Designing a minibinder against a DUF4423 domain-containing protein

The site on this DUF4423 domain-containing protein from Fibrobacterota posed a mixed chemical problem. Aromatic rings and a proline lay among lysines, arginines and small polar groups, so a binder had to cover greasy surface without stranding charges or hydrogen-bonding groups. All structures and binding effects here were computed, and however believable, they remain unmeasured predictions.

Target: MPNIFEYQNFRTYLKDYYSEQKEQKKYFSYRYFSEKAGVHTPSFLFYIIEGKRNLTKSSIVKISQAIGHSREEADYFENLVFFNQADTINEKTHYYSRLIEVRKPIDVQNIDADRYEYYSKWYHSVIREVVTFLDFQEDFARLGAFLVPSISAKEAKDSIRLLERLGFIEHDEKGLYHQTSNLLMSRPTPVSAFEIERFQIEMLKMAMKAYDDVPIVGRMSTSTTFSVSLKTFDLFKLRLREMQRDIMEIARVDDSQEQAFQIVVNLFPVSHNRNENN

Starting binder: MIRLETTNIESFLEAVEYFEKDENASIEAFEKDGKYVINFFVEEEYEELMLEFLKEYASEFEGMTAKIVR

Structure prediction before any mutation:
């Protein structure tokens, strides 16, 4: 039986479960699984796995029982289904937080929760950069005030402690902080696509807020509207990734850092594809 | 549409009873030229999906096949 706690997509979990059962038991089929789950539409479970239908709350319970989930597995499965089927970021955030909570007994060093927190706030990555060139001398109020927009002394202190727990920074005997390559993170839980998406949304909010907080001379904002083929769109994605890598390499060798900066890059369609459904 | 065919009447009757309950497709069933046929009508975007499902169903029965018919 697949370990449900390692999944972030319930459809993939169900597909792996079905495949494993089918391999072990020649009689296992969608008909057999549907009957065991009390599902009367023959194609329902197949359509669920293939992403064409959604589960209801009652169907979630029936499927969990048919699989033979423990209480903890059933709780995780239910929240995973709601997370995957949620239409809004607020709903997705709610259920994802529940998944982190259910995993707490397995996450012995609290790694999943700490990684989720790191991506949940804009200022963690900023503080990680700032400590490489600012000696705040344990004055967390000064550290918080250095950020734009400012954050509280408590938020700054909590961020430093989080960054230390994650192994992203450490300090020496003199109290100076620096970034580190932490080998204790040799087997971290994978960063989820959702955690990255949440972080990008926070950075978009910061980009909007920069219009209020940063004078025009201190920032750069631009936009371009264009039309290309999907093949050229894929090329542009690669070129933007290369640009980001090039900028980071230049920044890495700069030893006269004065200020932390954020770049937010977004490339997205603003029309339908003319070849779609014609 | 997707066509499910078999020469076995018992498999045919079992499939008709089973799939008439499927809310994702409309069916029609008949005999022609010594073969028992069930045609499945679904929205065009679901034809390949339903074919994949029906091929797996058919593989559990000797002599039963599924294919798209235009």
């Amino acid at each position: 039986m697949p370990n449900i706690f390692e999944y972030q997509n319930f459809r993939t979990y169900l597909k792996d479960y079905y495949s494993e059962q089918k391999e072990q038991k020649k009689y296992f089929s969608y008909r057999y699984f549907s009957e065991k789950a009390g599902v009367h539409t023959p194609s329902f479970l197949f359509y669920i796995i293939e992403g064409k239908r959604n589960l209801t709350k009652s169907s979630i319970v029936k499927i969990s029982q048919a699989i033979g989930h423990s209480r903890e597995e059933a709780d995780y499965f239910e929240n995973l289904v709601f997370f995957n089927q949620a239409d809004t970021i607020n709903e997705k955030t709610h259920y994802y937080s529940r998944l982190i909570e259910v995993r707490k007994p397995i996450d012995v060093q609290n790694i999943d929760a700490d990684r989720y927190e790191y991506y949940s706030k804009w200022y963690h990555s900023v503080i990680r950069e700032v400590v490489t060139f600012l000696d705040f001398q344990e004055d967390f109020a000064r550290l918080g005030a250095f950020l734009v927009p400012s954050i509280s002394a408590k938020e700054a202190k909590d961020s430093i402690r989080l960054l230390e727990r994650l192994g992203f920074i450490e300090h020496d005997e003199k109290g100076l902080y620096h970034q580190t390559s932490n080998l204790l993170m040799s087997r971290p839980t994978p960063v989820s696509a959702f955690e990255i998406e949440r972080f990008q949304i926070e950075m978009l909010k910061m980009a909007m807020k920069a219009y209020d907080d940063v004078p025009i001379v201190g920032r750069m904002s631009t936009s371009t509207t264009f039309s290309v083929s999907l093949k050229t769109f894929d090329l542009f994605k690669l070129r933007l990734r290369e640009m980001q890598r090039d900028i980071m390499e230049i920044a890495r060798v700069d030893d006269s850092q004065e200020q932390a900066f954020q770049i937010v890059v977004n490339l997205f369609p603003v029309s339908h594809n003319r070849n779609e459904n014609n | 549409m997707i066509r499910l065919e078999t020469t076995n009447i018992e498999s045919f009757l079992e499939a008709v009873e089973y799939f008439e309950k499927d809310e994702n497709a409309s069916i029609e069933a008949f005999e022609k030229d010594g073969k028992y046929v069930i045609n499945f009508f679904v929205e065009e975007e679901y034809e390949e999906l339903m074919l994949e499902f029906l091929k797996e169903y058919a593989s559990e029965f000797e002599g039963m096949t599924a294919k798209i018919v235009r």

The 70-residue binder met the target through two helices and nearby loops. Every swap was made in the binder, and each mutant was compared with the template, the best design up to that point.

The first mutant changed leucine 49 to glutamine, phenylalanine 53 to lysine and glutamate 60 to arginine, all in helix 2. It ranked far lower, with no reliable binding mode. Leu49 had rested against the target's Phe46, Tyr47, Glu50 and Lys52, and Phe53 against its Tyr30, Pro42, Ser43 and Phe46. Polar replacements probably suited this largely hydrophobic patch poorly, while position 60 gave up a salt bridge to target Lys22.

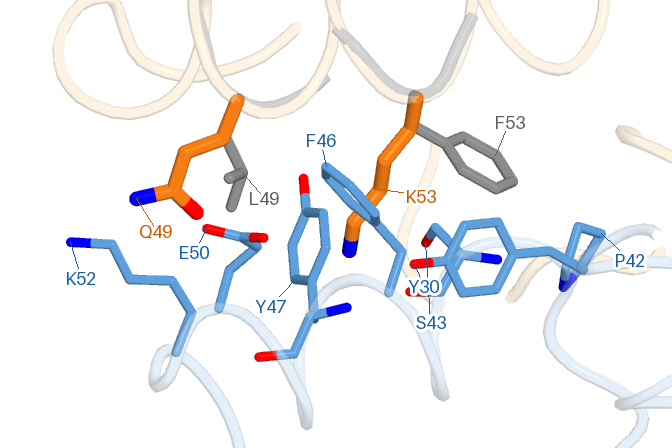
Leucine 49 to glutamine and phenylalanine 53 to lysine, overlaid on the template's pose near target Phe46 and Tyr47, with old side chains gray, new ones orange and target residues blue. In every panel, a dashed line is a polar contact in that particular model; the description keeps to bonds found in a majority of the models.

Swapping tyrosine 18 to glutamine in helix 1 and asparagine 24 to phenylalanine in a loop sent computed binding sharply down. Gln18 kept target Pro42 but lost Arg31. Phe24 lay against target Tyr47 and Lys52, but could not reproduce asparagine's hydrogen bonds to Ser43 and Arg53. The binder shifted, and its new contacts apparently did not repay those lost.

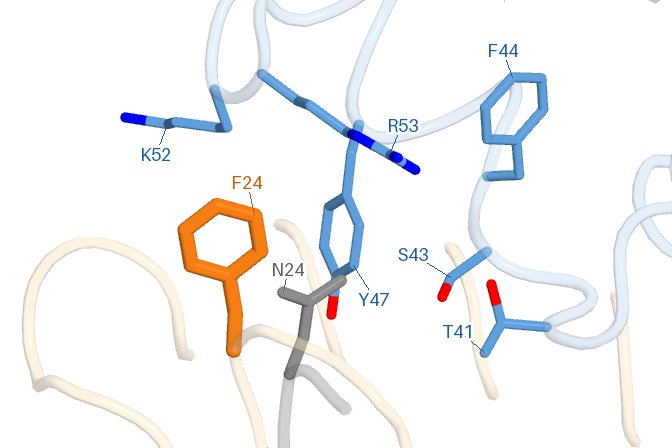
Asparagine 24 to phenylalanine, near target Ser43, Tyr47, Lys52 and Arg53.

Two loop swaps, glutamate 45 to aspartate and tyrosine 46 to glutamate, gave a better predicted binder. Glu45 had lacked a steady partner, whereas Asp45 formed a salt bridge with target Lys52. Glu46 gave up tyrosine's contact with that lysine but stayed against target Tyr47, and a salt bridge replaced the hydrogen bond to Arg53. The acids plausibly complemented this basic edge, and both entered the template.

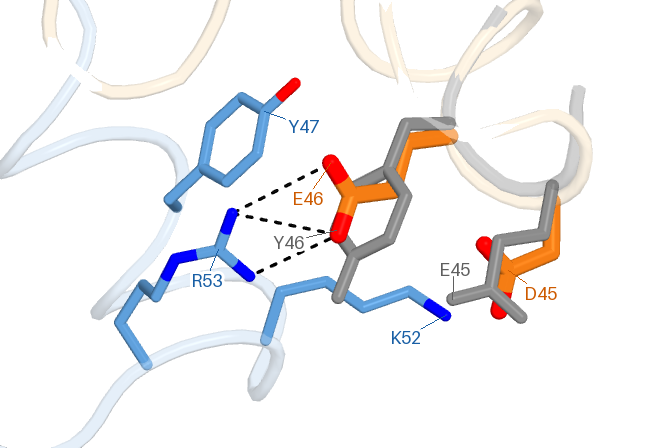
Glutamate 45 to aspartate and tyrosine 46 to glutamate, with target Tyr47, Lys52 and Arg53.

With glutamate 14 to lysine in helix 1 and glutamate 46 to arginine, the design ranked much lower and could not be placed with confidence. The glutamates had paired with target Arg31 and Arg53, respectively, so both swaps likely turned attraction into repulsion.

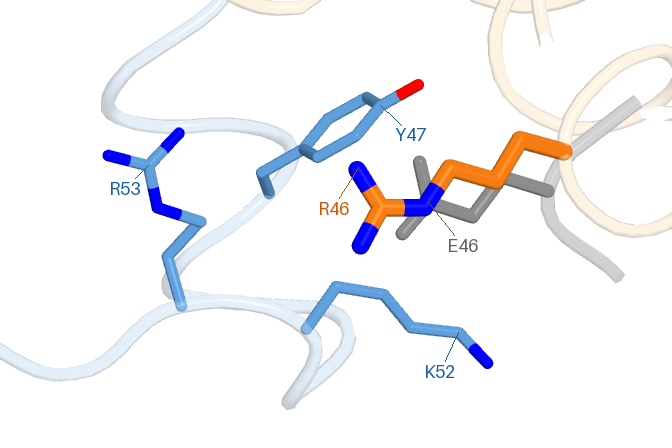
Glutamate 46 to arginine, with target Tyr47, Lys52 and Arg53.

Glutamate 46 to leucine, joined in helix 2 by methionine 50 to lysine and glutamate 52 to serine, was far inferior by the score. No dependable complex emerged. Leucine could not keep the salt bridge to target Arg53, and lysine put a charge where methionine had covered target Tyr47. Serine also offered less surface than Glu52 had presented to target Phe46.

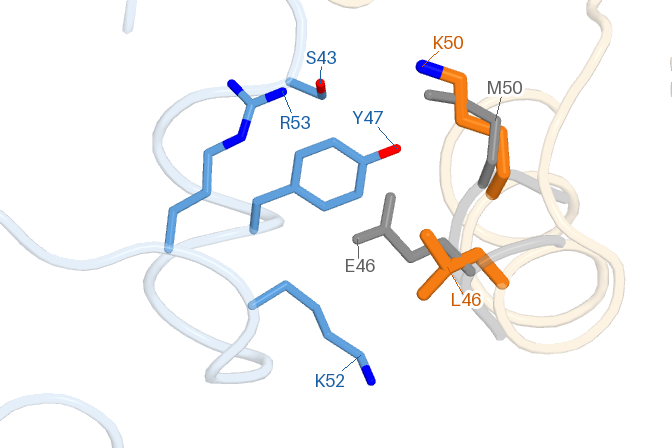
Glutamate 46 to leucine and methionine 50 to lysine, near target Tyr47 and Arg53.

A much poorer predicted binder came from phenylalanine 19 to tyrosine in helix 1, with tyrosine 57 to isoleucine and glutamate 60 to phenylalanine in helix 2. Its placement was uncertain. Phe19 had leaned on target Pro42, while Tyr57 only grazed Arg31, and Glu60 brushed Lys22 and Ser29. These modest contacts did not explain so large a fall.

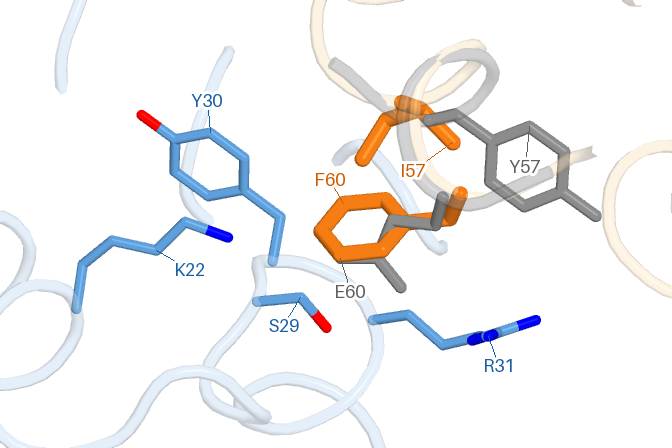
Tyrosine 57 to isoleucine and glutamate 60 to phenylalanine, near target Lys22, Ser29 and Arg31.

Computed binding dropped steeply with tyrosine 18 to arginine, aspartate 22 to asparagine and glutamate 56 to glutamine, and the model found no convincing fit. Position 18 now carried positive charge beside target Arg31. In the loop, Asp22 had touched target Pro42 and hydrogen-bonded to Ser43, including its backbone. In helix 2, Glu56 had hydrogen-bonded to the target's Tyr18, lain against Tyr30 and paired with Lys22. Neutral amides would probably hold these polar partners less firmly.

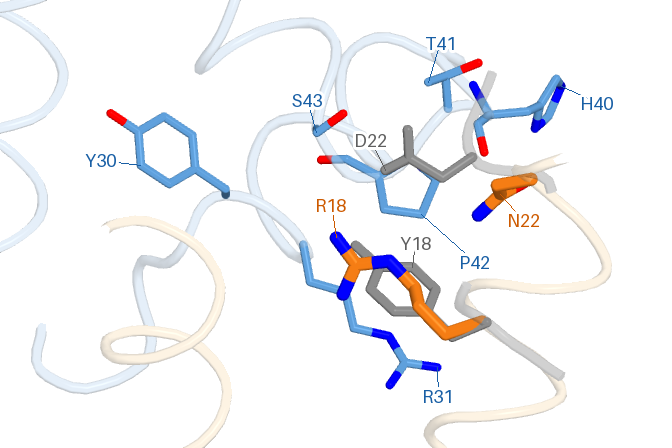
Tyrosine 18 to arginine and aspartate 22 to asparagine, overlaid on the template's pose near target Arg31, Pro42 and Ser43.

The mutant pairing aspartate 22 to phenylalanine with glutamate 56 to glutamine was expected to be a far weaker binder. It too lacked a trustworthy orientation. A phenyl ring could not replace aspartate's hydrogen bonds to target Ser43, and glutamine could not form a salt bridge with Lys22. Neither swap was tested alone, so the blame could not be divided.

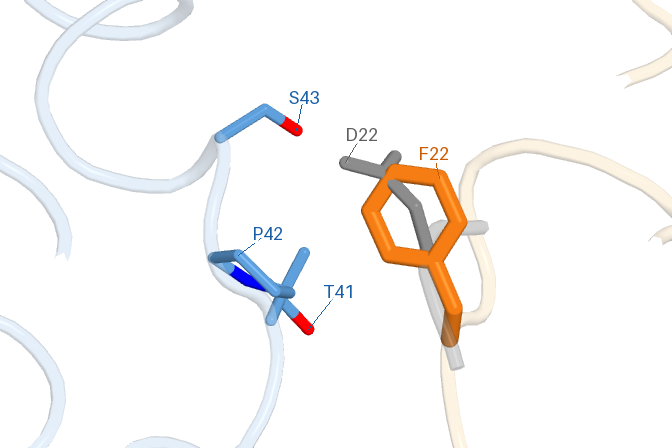
Aspartate 22 to phenylalanine, with target Thr41, Pro42 and Ser43.

Tyrosine 18 to methionine, phenylalanine 19 to tryptophan and phenylalanine 53 to isoleucine together ranked lower. Met18 and Trp19 kept their predecessors' partners. Ile53 retained target Ser43 and Phe46 and reached Tyr47, but lost Tyr30 and Pro42, suggesting that it spanned the patch less well than a ring. Despite small gains elsewhere, binder Glu14 also lost its salt bridge to target Arg31.

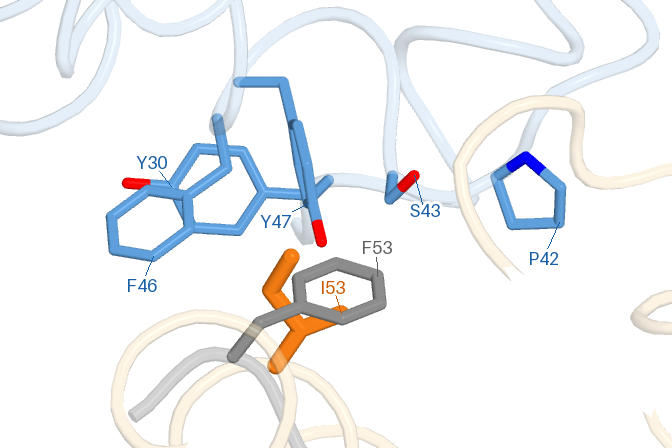
Phenylalanine 53 to isoleucine, among target Tyr30, Pro42, Ser43, Phe46 and Tyr47.

Changing glutamate 23 to arginine in a loop and glutamate 56 to tryptophan produced a much poorer predicted binder, without a settled position. Glu23 had only skimmed target Thr41. The likelier cost was at position 56, where a bulky neutral ring replaced the acid serving the target's Tyr18 and Lys22.

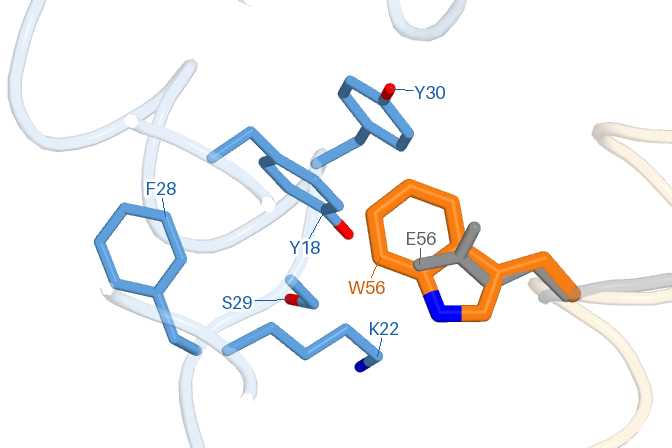
Glutamate 56 to tryptophan, overlaid on the template's pose near target Tyr18, Lys22 and Tyr30.

Next came tyrosine 18 to phenylalanine and lysine 21 to alanine in helix 1, with glutamate 60 to proline, and the result ranked far lower. The complex was not reliably modelled. Phe18 preserved the ring that had met target Arg31 and Pro42, and Lys21 had merely brushed His40, Thr41 and Pro42. Contacts explained little, though proline may have disturbed helix 2.

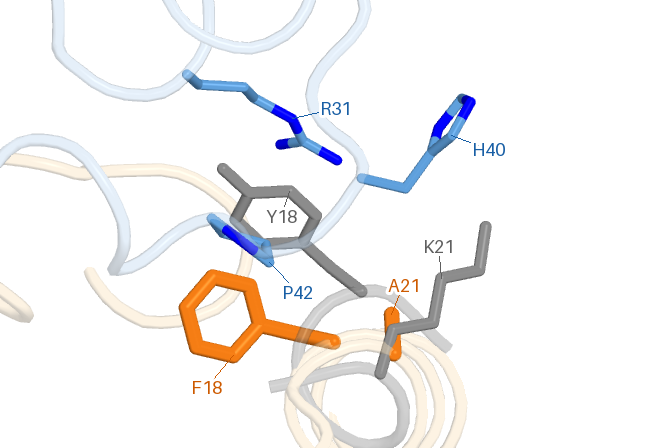
Tyrosine 18 to phenylalanine and lysine 21 to alanine, with target Arg31, His40 and Pro42.

Serine 11 to alanine in helix 1, glutamate 52 to leucine in helix 2 and phenylalanine 61 to tyrosine in a loop made computed binding go up. Ala11, like serine, had no steady target contact. Leu52 touched target Phe46 more lightly than glutamate had, and Tyr61 just reached Arg31. Contacts did not account for the gain, although removing an acid near target Glu50 may have helped. All three swaps joined the template.

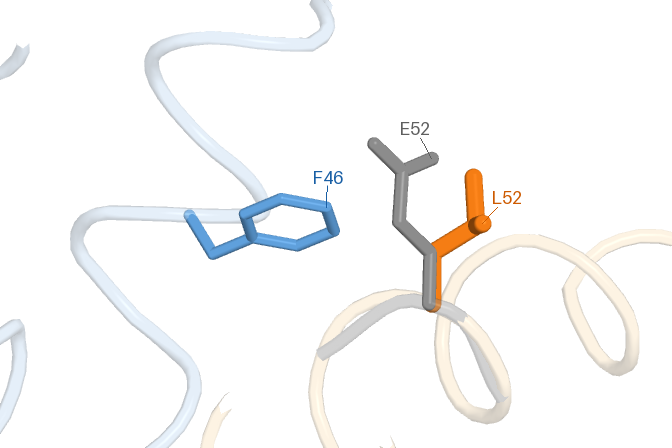
Glutamate 52 to leucine, beside target Phe46.

Serine 26 to threonine in strand 2, combined with tyrosine 57 to glutamate, was markedly inferior by the score. Position 26 stayed off the interface, and Glu57 traded tyrosine's faint contact with target Arg31 for faint contacts with Ser29, Tyr30 and Arg31. Binder Glu46 slipped off target Tyr47, which only partly explained the decline.

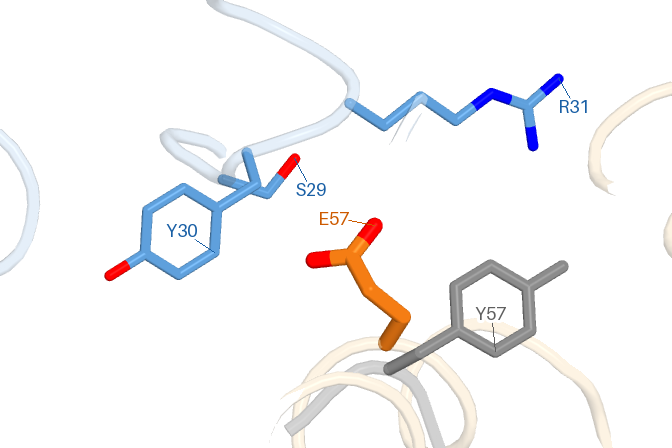
Tyrosine 57 to glutamate, with target Ser29, Tyr30 and Arg31.

Phenylalanine 19 to tryptophan with glutamate 46 to lysine was expected to be a far weaker binder, and its docking was unresolved. Tryptophan had maintained the contact with target Pro42 in an earlier mutant, so suspicion fell mainly on lysine, which replaced the salt bridge to Arg53 with a like charge.

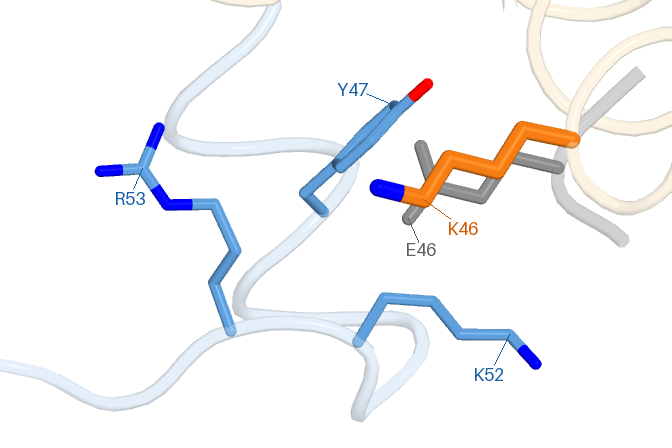
Glutamate 46 to lysine, with target Tyr47, Lys52 and Arg53.

Isoleucine 27 to threonine in strand 2, with leucine 51 to tyrosine and tyrosine 57 to glutamate in helix 2, ranked lower. Glu57 now lay against target Tyr30 and hydrogen-bonded to the Arg31 backbone, while binder Glu23 and Tyr61 gained hydrogen bonds to Thr41 and Arg31, respectively. These additions left the decline unexplained. Positions 27 and 51 had no steady target contact, so any cost there perhaps arose within the binder's fold.

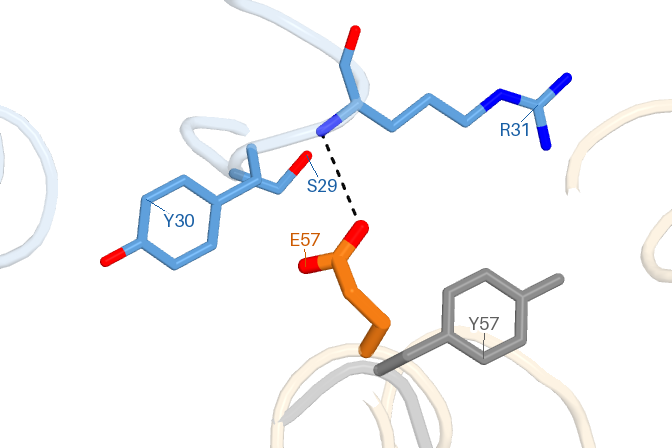
Tyrosine 57 to glutamate in this triple mutant, with target Ser29, Tyr30 and Arg31.

The best design carried Ala11, Asp45, Glu46, Leu52 and Tyr61. It ranked far higher than the start and had a confidently predicted interface.

Final binder: MIRLETTNIEAFLEAVEYFEKDENASIEAFEKDGKYVINFFVEEDEEELMLLFLKEYASEYEGMTAKIVR

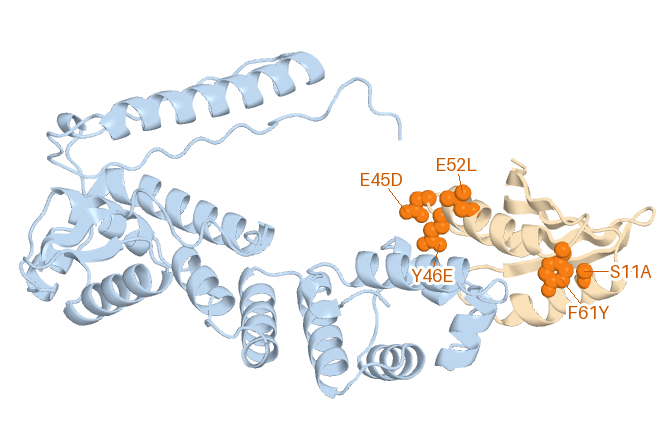
The final complex, with the target pale blue, the binder pale orange and side chains differing from the start as orange spheres.

Although swaps were always tested in groups, the predictions favored a hydrophobic center ringed by acids. Binder Leu49, Met50 and Phe53 covered the patch formed by target Tyr30, Phe46 and Tyr47, while the rings of binder Tyr18 and Phe19 covered Pro42. Around them, binder Glu14 met target Arg31, Asp45 met Lys52, Glu46 met Arg53, and Glu56 and Glu60 served the target's Tyr18 and Lys22. Small polar side chains, the binder's Asp22 and Asn24, supplied hydrogen bonds to target Ser43. The predictions disfavored polar groups in the center, positive charges facing the basic rim, and bulky rings in place of the hydrogen-bonding residues at binder positions 22, 24 and 56.